Target, the addiction module toxin RelE from Alphaproteobacteria: MHIRLSADAEADLEQLAEWLQPRSAQGLDRLLTAVFTTLAQLEGFPLLGREGRVEGTRELVVPRTSLIVIYTLPDAYHLDVERILDARQKYPPEEDGSLK

Starting binder, a nanobody: EVQLVESGGGVVQPGRSLRLSCAASGFTLSDYWMHWVRQAPGKGLEWIGNIKPDGSTLYNPSLKSLVTISRDDSTNTLYLQMNSLRAEDTAIYYCARLGGSSGGKRYDIYWGKGTLVTVSS

The two are predicted to dock like this:
């Protein structure tokens, strides 16, 4: 299974890593270790996640973290990571007046 | 086609140093966050550190004094320097492309096949 990272998921990970970098070197290590471990598991076992809140997606909790990997299986050879979110972040995005 | 090929692994005595290489093709290393990770026998993956497009690095705090990540943009090669090797550093070492500049497109994640380092007296 070939894993692809969406622009949104890349931004999610970058934002988490940048926030952690000056605050908690151990936190950053745990984040990146857990992310790589989860992606490696999904490469071998793409159905590990459960059916997601958004139709057509799957969700997998990243062990020992509050993170959730949200992904799709667009074909037999690819797994697309759509988001990497902390459980406290909004998902799916709100459609209210948060856009000004 | 994007490829990552690690090399430089082997059997090494405790206390010695070793430099691993990751030759990249099909993309420019300095456009992406590049990472080193390892997997010891019977254990999960462990993140070692990364290097960002601007050249700045971050390290796993338990390895920080023992490792250095660098790259040579002219040869498109990523390096991991490891010093004062211990038996617990025995692992398969992987380089990985994960993250980079945003551009509104999907970025494939690539891992190398790994290079085995065995630290043994």
């Amino acid at each position: 299974m070939h894993i692809r990272l969406s622009a949104d998921a890349e931004a999610d990970l970058e934002q988490l890593a940048e926030w952690l970098q000056p605050r908690s070197a151990q936190g950053l290590d745990r984040l990146l270790t857990a992310v790589f471990t989860t992606l490696a598991q999904l490469e071998g076992f793409p159905l590990l996640g459960r059916e997601g809140r958004v139709e057509g997606t799957r969700e997998l909790v990243v062990p020992r973290t509050s993170l959730i990997v949200i992904y799709t299986l667009p074909d037999a050879y690819h797994l697309d990571v759509e988001r990497i979110l902390d459980a406290r972040q909004k998902y799916p995005p709100e459609e209210d007046g948060s856009l000004k | 086609e994007v490829q990552l090929v690690e090399s430089g692994g082997g059997v090494v005595q405790p206390g010695r140093s070793l430099r691993l290489s990751c030759a990249a093709s099909g993309f420019t290393l300095s456009d992406y966050w590049m990472h080193w990770v390892r997997q010891a026998p019977g254990k999960g993956l462990e993140w070692i550190g990364n290097i960002k497009p601007d050249g700045s690095t971050l390290y796993n705090p338990s390895l920080k004094s023992l490792v250095t990540i660098s790259r040579d943009d002219s040869t498109n090669t990523l390096y991991l320097q490891m010093n004062s090797l211990r038996a617990e550093d025995t692992a398969i070492y992987y380089c990985a492309r994960l993250g980079g500049s945003s551009g509104g497109k999907r970025y494939d994640i690539y891992w190398g096949k790994g290079t085995l380092v065995t630290v043994s007296s």

The site spanned helices and strands of the target. The binder's H35, V37, L45, W47, A96, L98 and W111 gathered around the target's helical F36. Binder CDR3 ran alongside a target strand, forming backbone hydrogen bonds with its I3 and L5, and reached the target's acidic E10, D80 and E82. Numbering is sequential along each chain.

All structures and changes in binding were computed, and none was measured. Each trial was built on and compared with the best design so far, called the reference.

## Trial 1: Y107N

Y107N, in CDR3, increased predicted affinity. Tyrosine had rested against target E10, whereas asparagine hydrogen-bonded to it and kept the backbone bond to target L5. Nearby, binder S102 and D108 gained hydrogen bonds to target E10 and H2, respectively. A small amide probably suited the carboxylate better than an aromatic ring did. The variant became the reference.

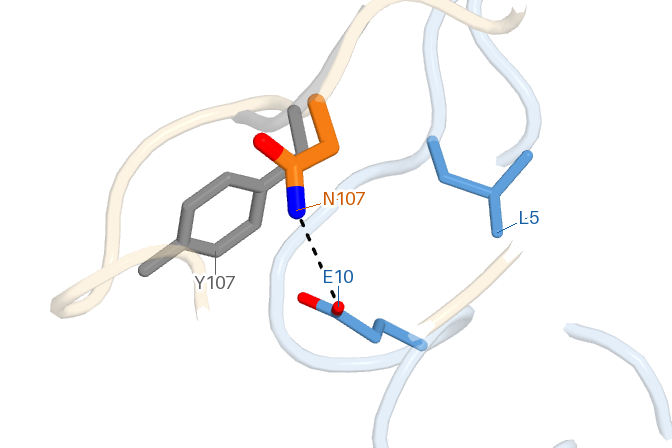
Y107N beside target L5 and E10, with the old side chain gray, the new one orange and target residues blue. Throughout, dashed lines are the polar contacts of just the one model drawn; the discussion ignores those that don't recur across predictions.

## Trial 2: R106E

With R106E in CDR3, the nanobody was far less likely to bind, by the model. Arginine had formed salt bridges with target D80 and E82. The variant could not be placed reliably, so its contacts were unknown, but repulsion between glutamate and those acids was a plausible cause.

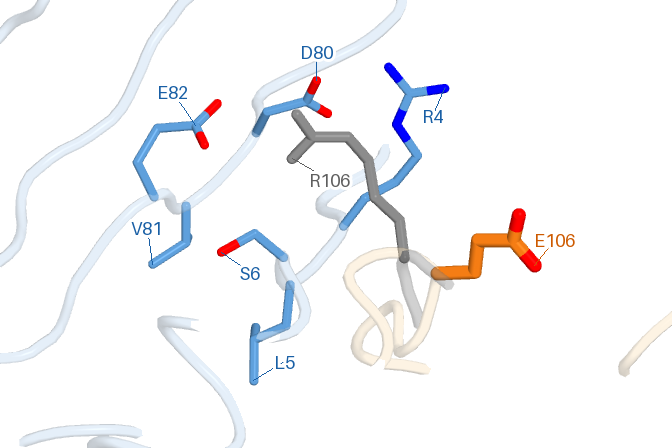
R106E laid onto the earlier design's pose, near target R4, D80 and E82.

## Trial 3: G99H

Predicted affinity fell sharply with G99H, also in CDR3. Glycine had only grazed target E10, and no dependable binding arrangement emerged with histidine. Glycine can matter without making contacts, since it takes little room and permits unusual backbone turns.

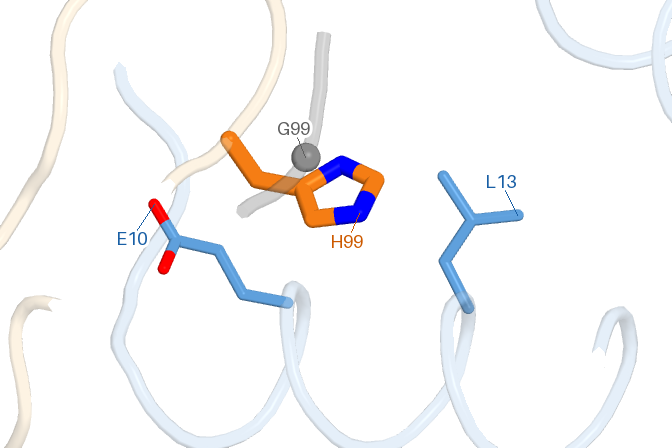
G99H near target E10 and L13.

## Trial 4: R106L

R106L decreased predicted affinity. Leucine lay against target R4, S6 and D80 but could not form arginine's salt bridges, and binder I109 and Y110 lost contact with target L5 and H2, respectively. A hydrophobic side chain seemed a poor match for this charged patch, and the reference stood.

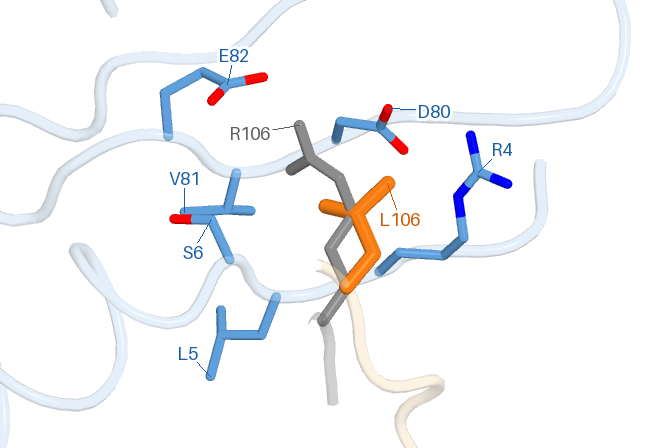
R106L among target R4, S6, D80 and E82.

## Trial 5: W33N and G104K

Together, W33N in CDR1 and G104K in CDR3 made binding more likely, by the model. Tryptophan had leaned on target E14 and A17, while asparagine hardly reached E14. Position 104 only brushed target A7 before and after, but neighboring binder K105 gained a backbone hydrogen bond with A7, even as binder S102 lost its bond to target E10. Longer backbone pairing may have helped, though neither substitution could be credited alone. Both were carried forward.

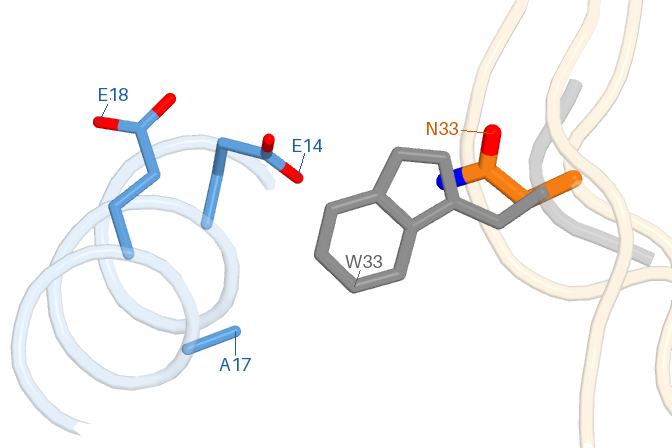
W33N beside target E14, A17 and E18.

## Trial 6: R106D and N107Y

Combining R106D with the reversion N107Y caused a large decrease in predicted affinity. No trustworthy complex was obtained. The pair removed the side chains that had bonded to target D80, E82 and E10. Either could have contributed, since an acid at 106 and tyrosine at 107 had each fared worse before.

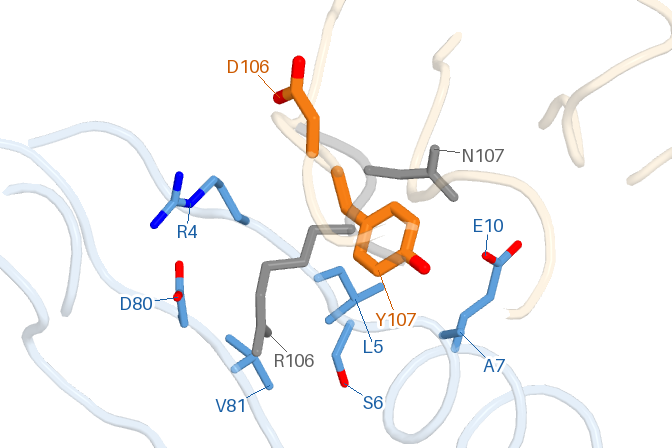
R106D and N107Y with target R4, L5, E10 and D80.

## Trial 7: N107D

N107D left the nanobody less likely to bind, by the model. The backbone bond to target L5 survived, but the hydrogen bond to target E10 disappeared. Aspartate is shaped much like asparagine, so the likely causes were the missing hydrogen-bond donor and a negative charge beside E10.

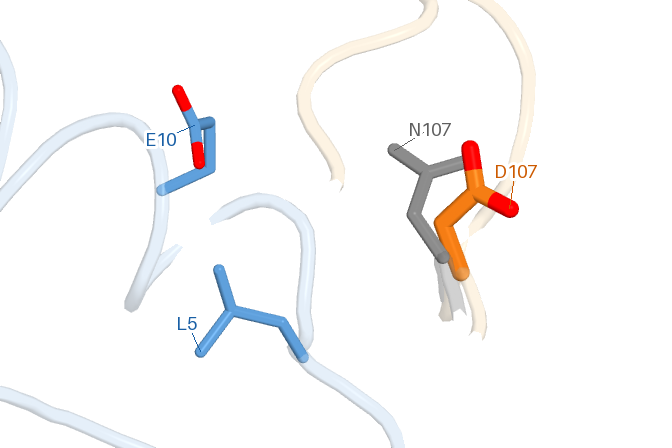
N107D next to target L5 and E10.

## Trial 8: I109L

Predicted affinity rose with I109L in CDR3. Leucine preserved the backbone bond to target I3 and the packing against I3 and L39, while giving up contact with target L5. Binder L98 now also reached target L39. Moving the side chain's branch point may have let this hydrophobic cluster settle more comfortably. The substitution joined the reference.

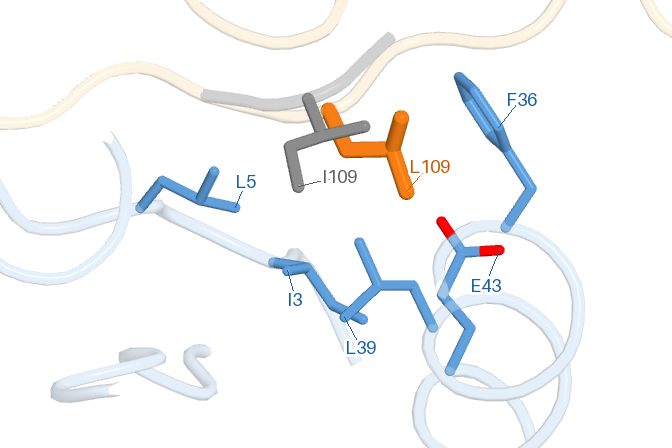
I109L among target I3, L5, F36 and L39.

## Trial 9: L109I and Y110R

The CDR3 pair L109I and Y110R lowered predicted affinity. Isoleucine regained contact with target L5, but arginine scarcely met target H2, where tyrosine had rested. Binder R106 also lost its salt bridge to target E82. Undoing I109L could account for some or all of the decrease, so the effect of Y110R remained uncertain.

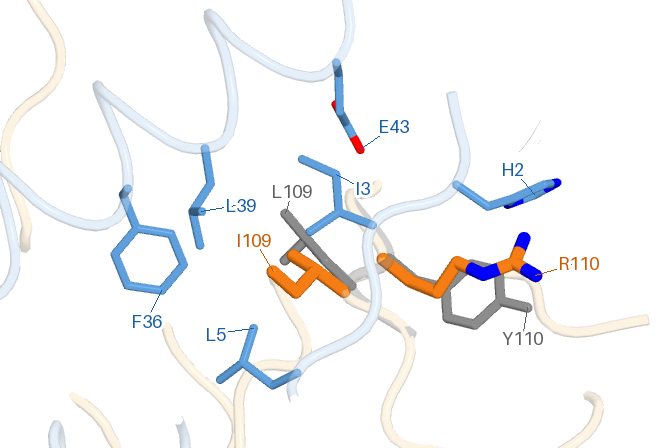
L109I and Y110R with target H2, I3, L5 and L39.

## Trial 10: R106T

R106T left predicted affinity about the same. Threonine made no lasting contact with the target, so the salt bridges were gone, while binder S101 gained a backbone hydrogen bond to target E10. That bond may have compensated, and the salt bridges were evidently not indispensable. The reference kept arginine.

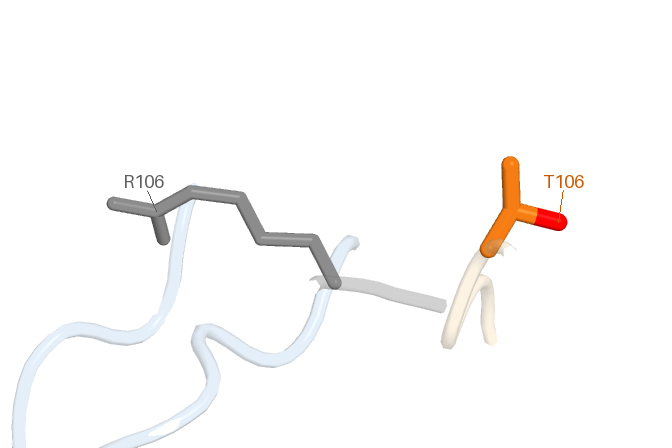
R106T with the old binder laid onto the new pose and no target residue close enough to draw.

## Trial 11: G100F

By the model, G100F in CDR3 made binding less likely. The backbone hydrogen bond to target E10 persisted, and the ring found no packing partner on the target. Binder L58 even gained contact with target L28, so the contacts did not explain the decrease.

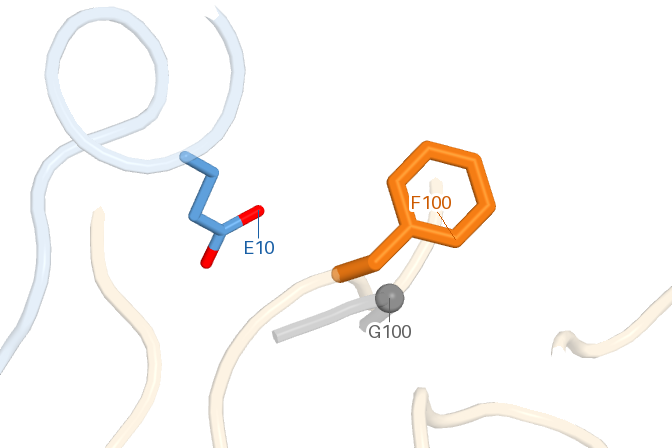
G100F beside target E10.

## Trial 12: K105Q

Predicted affinity was essentially unchanged by K105Q in CDR3. The backbone bond with target A7 was lost, as was a salt bridge from binder K52 to target E14, while binder L98 picked up target L13. These shifts apparently balanced out or mattered little, and lysine stayed.

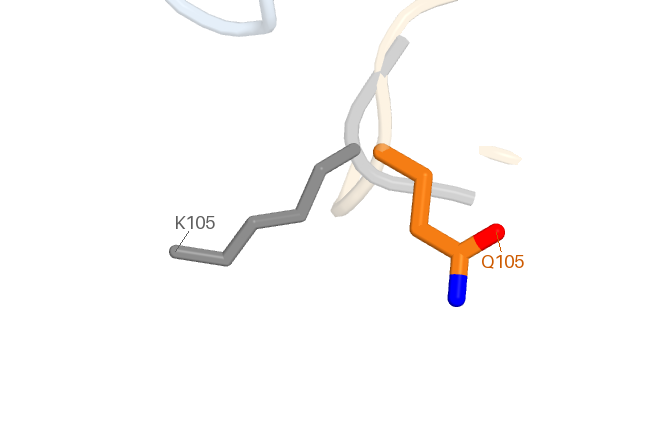
K105Q, with no target residue near enough to draw.

## Trial 13: G99Y

G99Y greatly decreased predicted affinity. Tyrosine pressed against target E10 and L13, making more contact than glycine had. However, binder G100 lost its backbone bond to target E10, and binder L98 lost contact with target L39. The ring probably found room by displacing its neighbors.

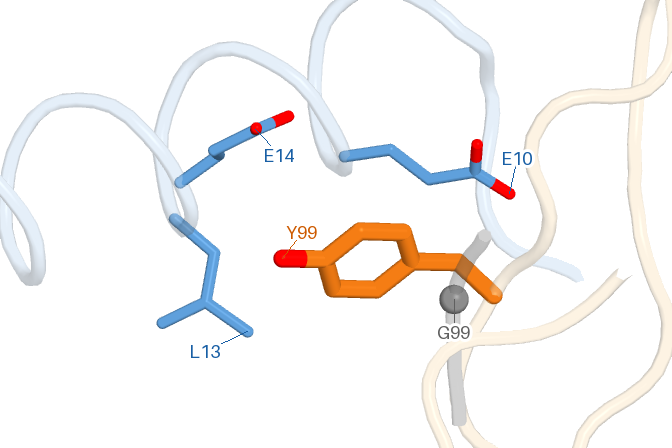
G99Y with target E10, L13 and E14.

## Trial 14: G99N and R106I

The variant carrying G99N and R106I was much less likely to bind, by the model. Asparagine only skimmed target E10 and L13, isoleucine kept arginine's packing without its salt bridges, and binder L98 again lost target L39. Both substitutions resembled earlier unfavorable ones, and their effects could not be separated.

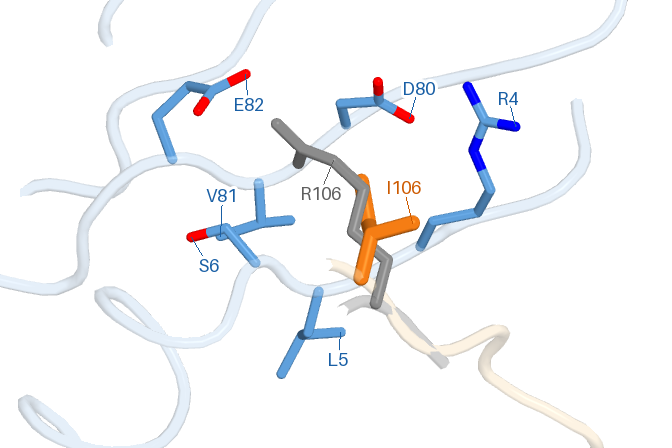
R106I among target R4, L5, S6, D80 and E82.

## Trial 15: L98Y

A large drop in predicted affinity followed L98Y in CDR3. Leucine had nestled against target L5, F36 and L39, whereas the variant yielded no reliable complex. Tyrosine was probably too bulky for this hydrophobic spot, and its hydroxyl may have been costly to bury.

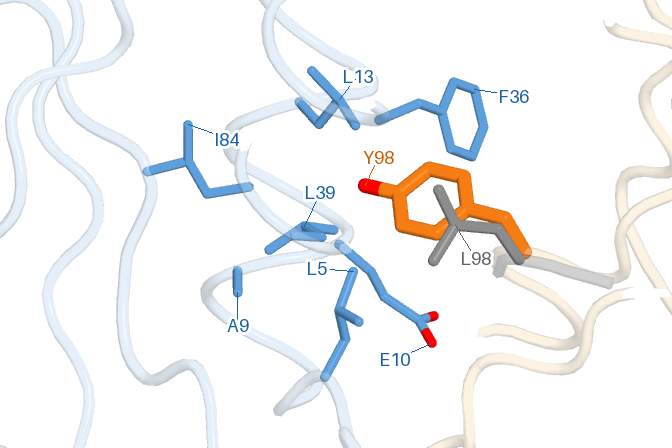
L98Y near target L5, L13, F36 and L39.

## Trial 16: L98W

L98W made the nanobody far less likely to bind, by the model. Tryptophan retained target L5 and F36 and added L13 and V35, but lost L39. Taken with the tyrosine result, this suggested that leucine's size and shape mattered more than extra hydrophobic surface.

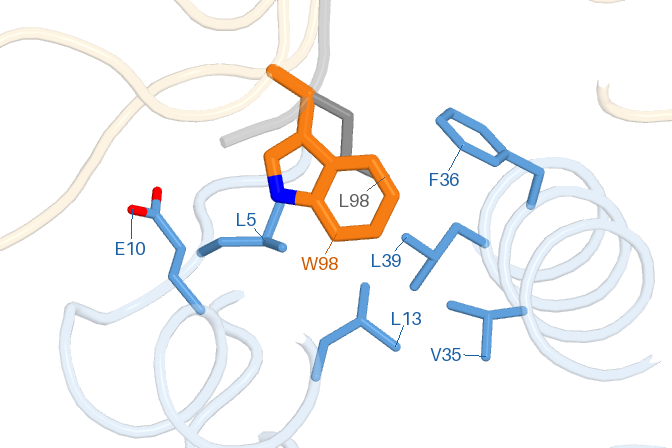
L98W with target L5, L13, V35, F36 and L39.

## Trial 17: Y110T

With Y110T, predicted affinity held roughly steady. Threonine gave up the contact with target H2 and binder D108 lost target R4, while binder L98 and N107 gained packing against target L13 and E10, respectively. The ring appeared dispensable, but the reference was unchanged.

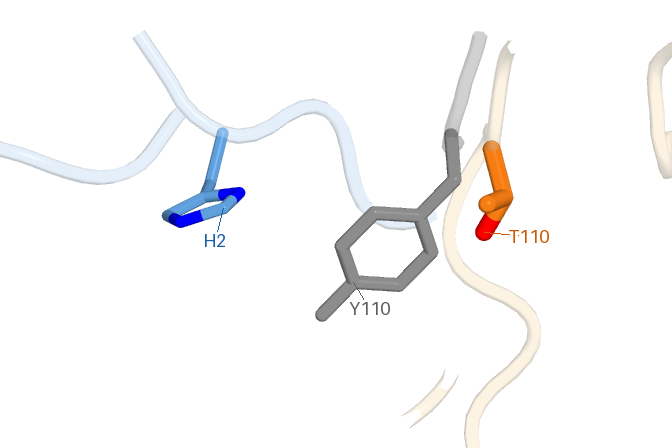
Y110T beside target H2.

## The best design and what the predictions favored

The best design came from trial 8 and carried W33N, G104K, Y107N and I109L. By the model, it was far more likely to bind than the starting nanobody.

Its sequence: EVQLVESGGGVVQPGRSLRLSCAASGFTLSDYNMHWVRQAPGKGLEWIGNIKPDGSTLYNPSLKSLVTISRDDSTNTLYLQMNSLRAEDTAIYYCARLGGSSGKKRNDLYWGKGTLVTVSS

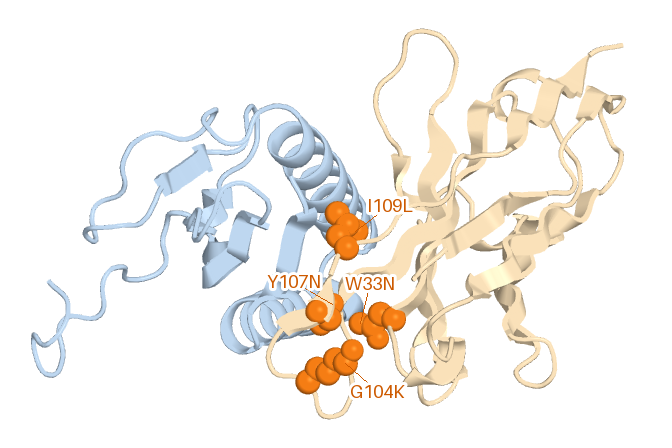
The whole final complex, with the target pale blue, the binder pale orange and side chains that differ from the start as orange spheres.

The predictions favored a binder that enclosed target F36 and paired its CDR3 backbone with target I3, L5 and A7. Binder H35, V37, L45, W47, A96 and W111 surrounded F36, though none was varied. Beside them, leucine was preferred to large aromatics at binder position 98 and to isoleucine at 109.

Near target E10, the predictions favored asparagine, a small neutral hydrogen-bond donor, at binder position 107, and glycine at 99 and 100. Arginine at 106 complemented target D80 and E82, although threonine did about as well, and positions 105 and 110 each tolerated a neutral polar replacement. Asparagine at 33 and lysine at 104 were supported only as a pair. By the model, the things to avoid in the binder were acids at 106 or 107, leucine at 106, and added bulk at 98 through 100, even when it brought new contacts.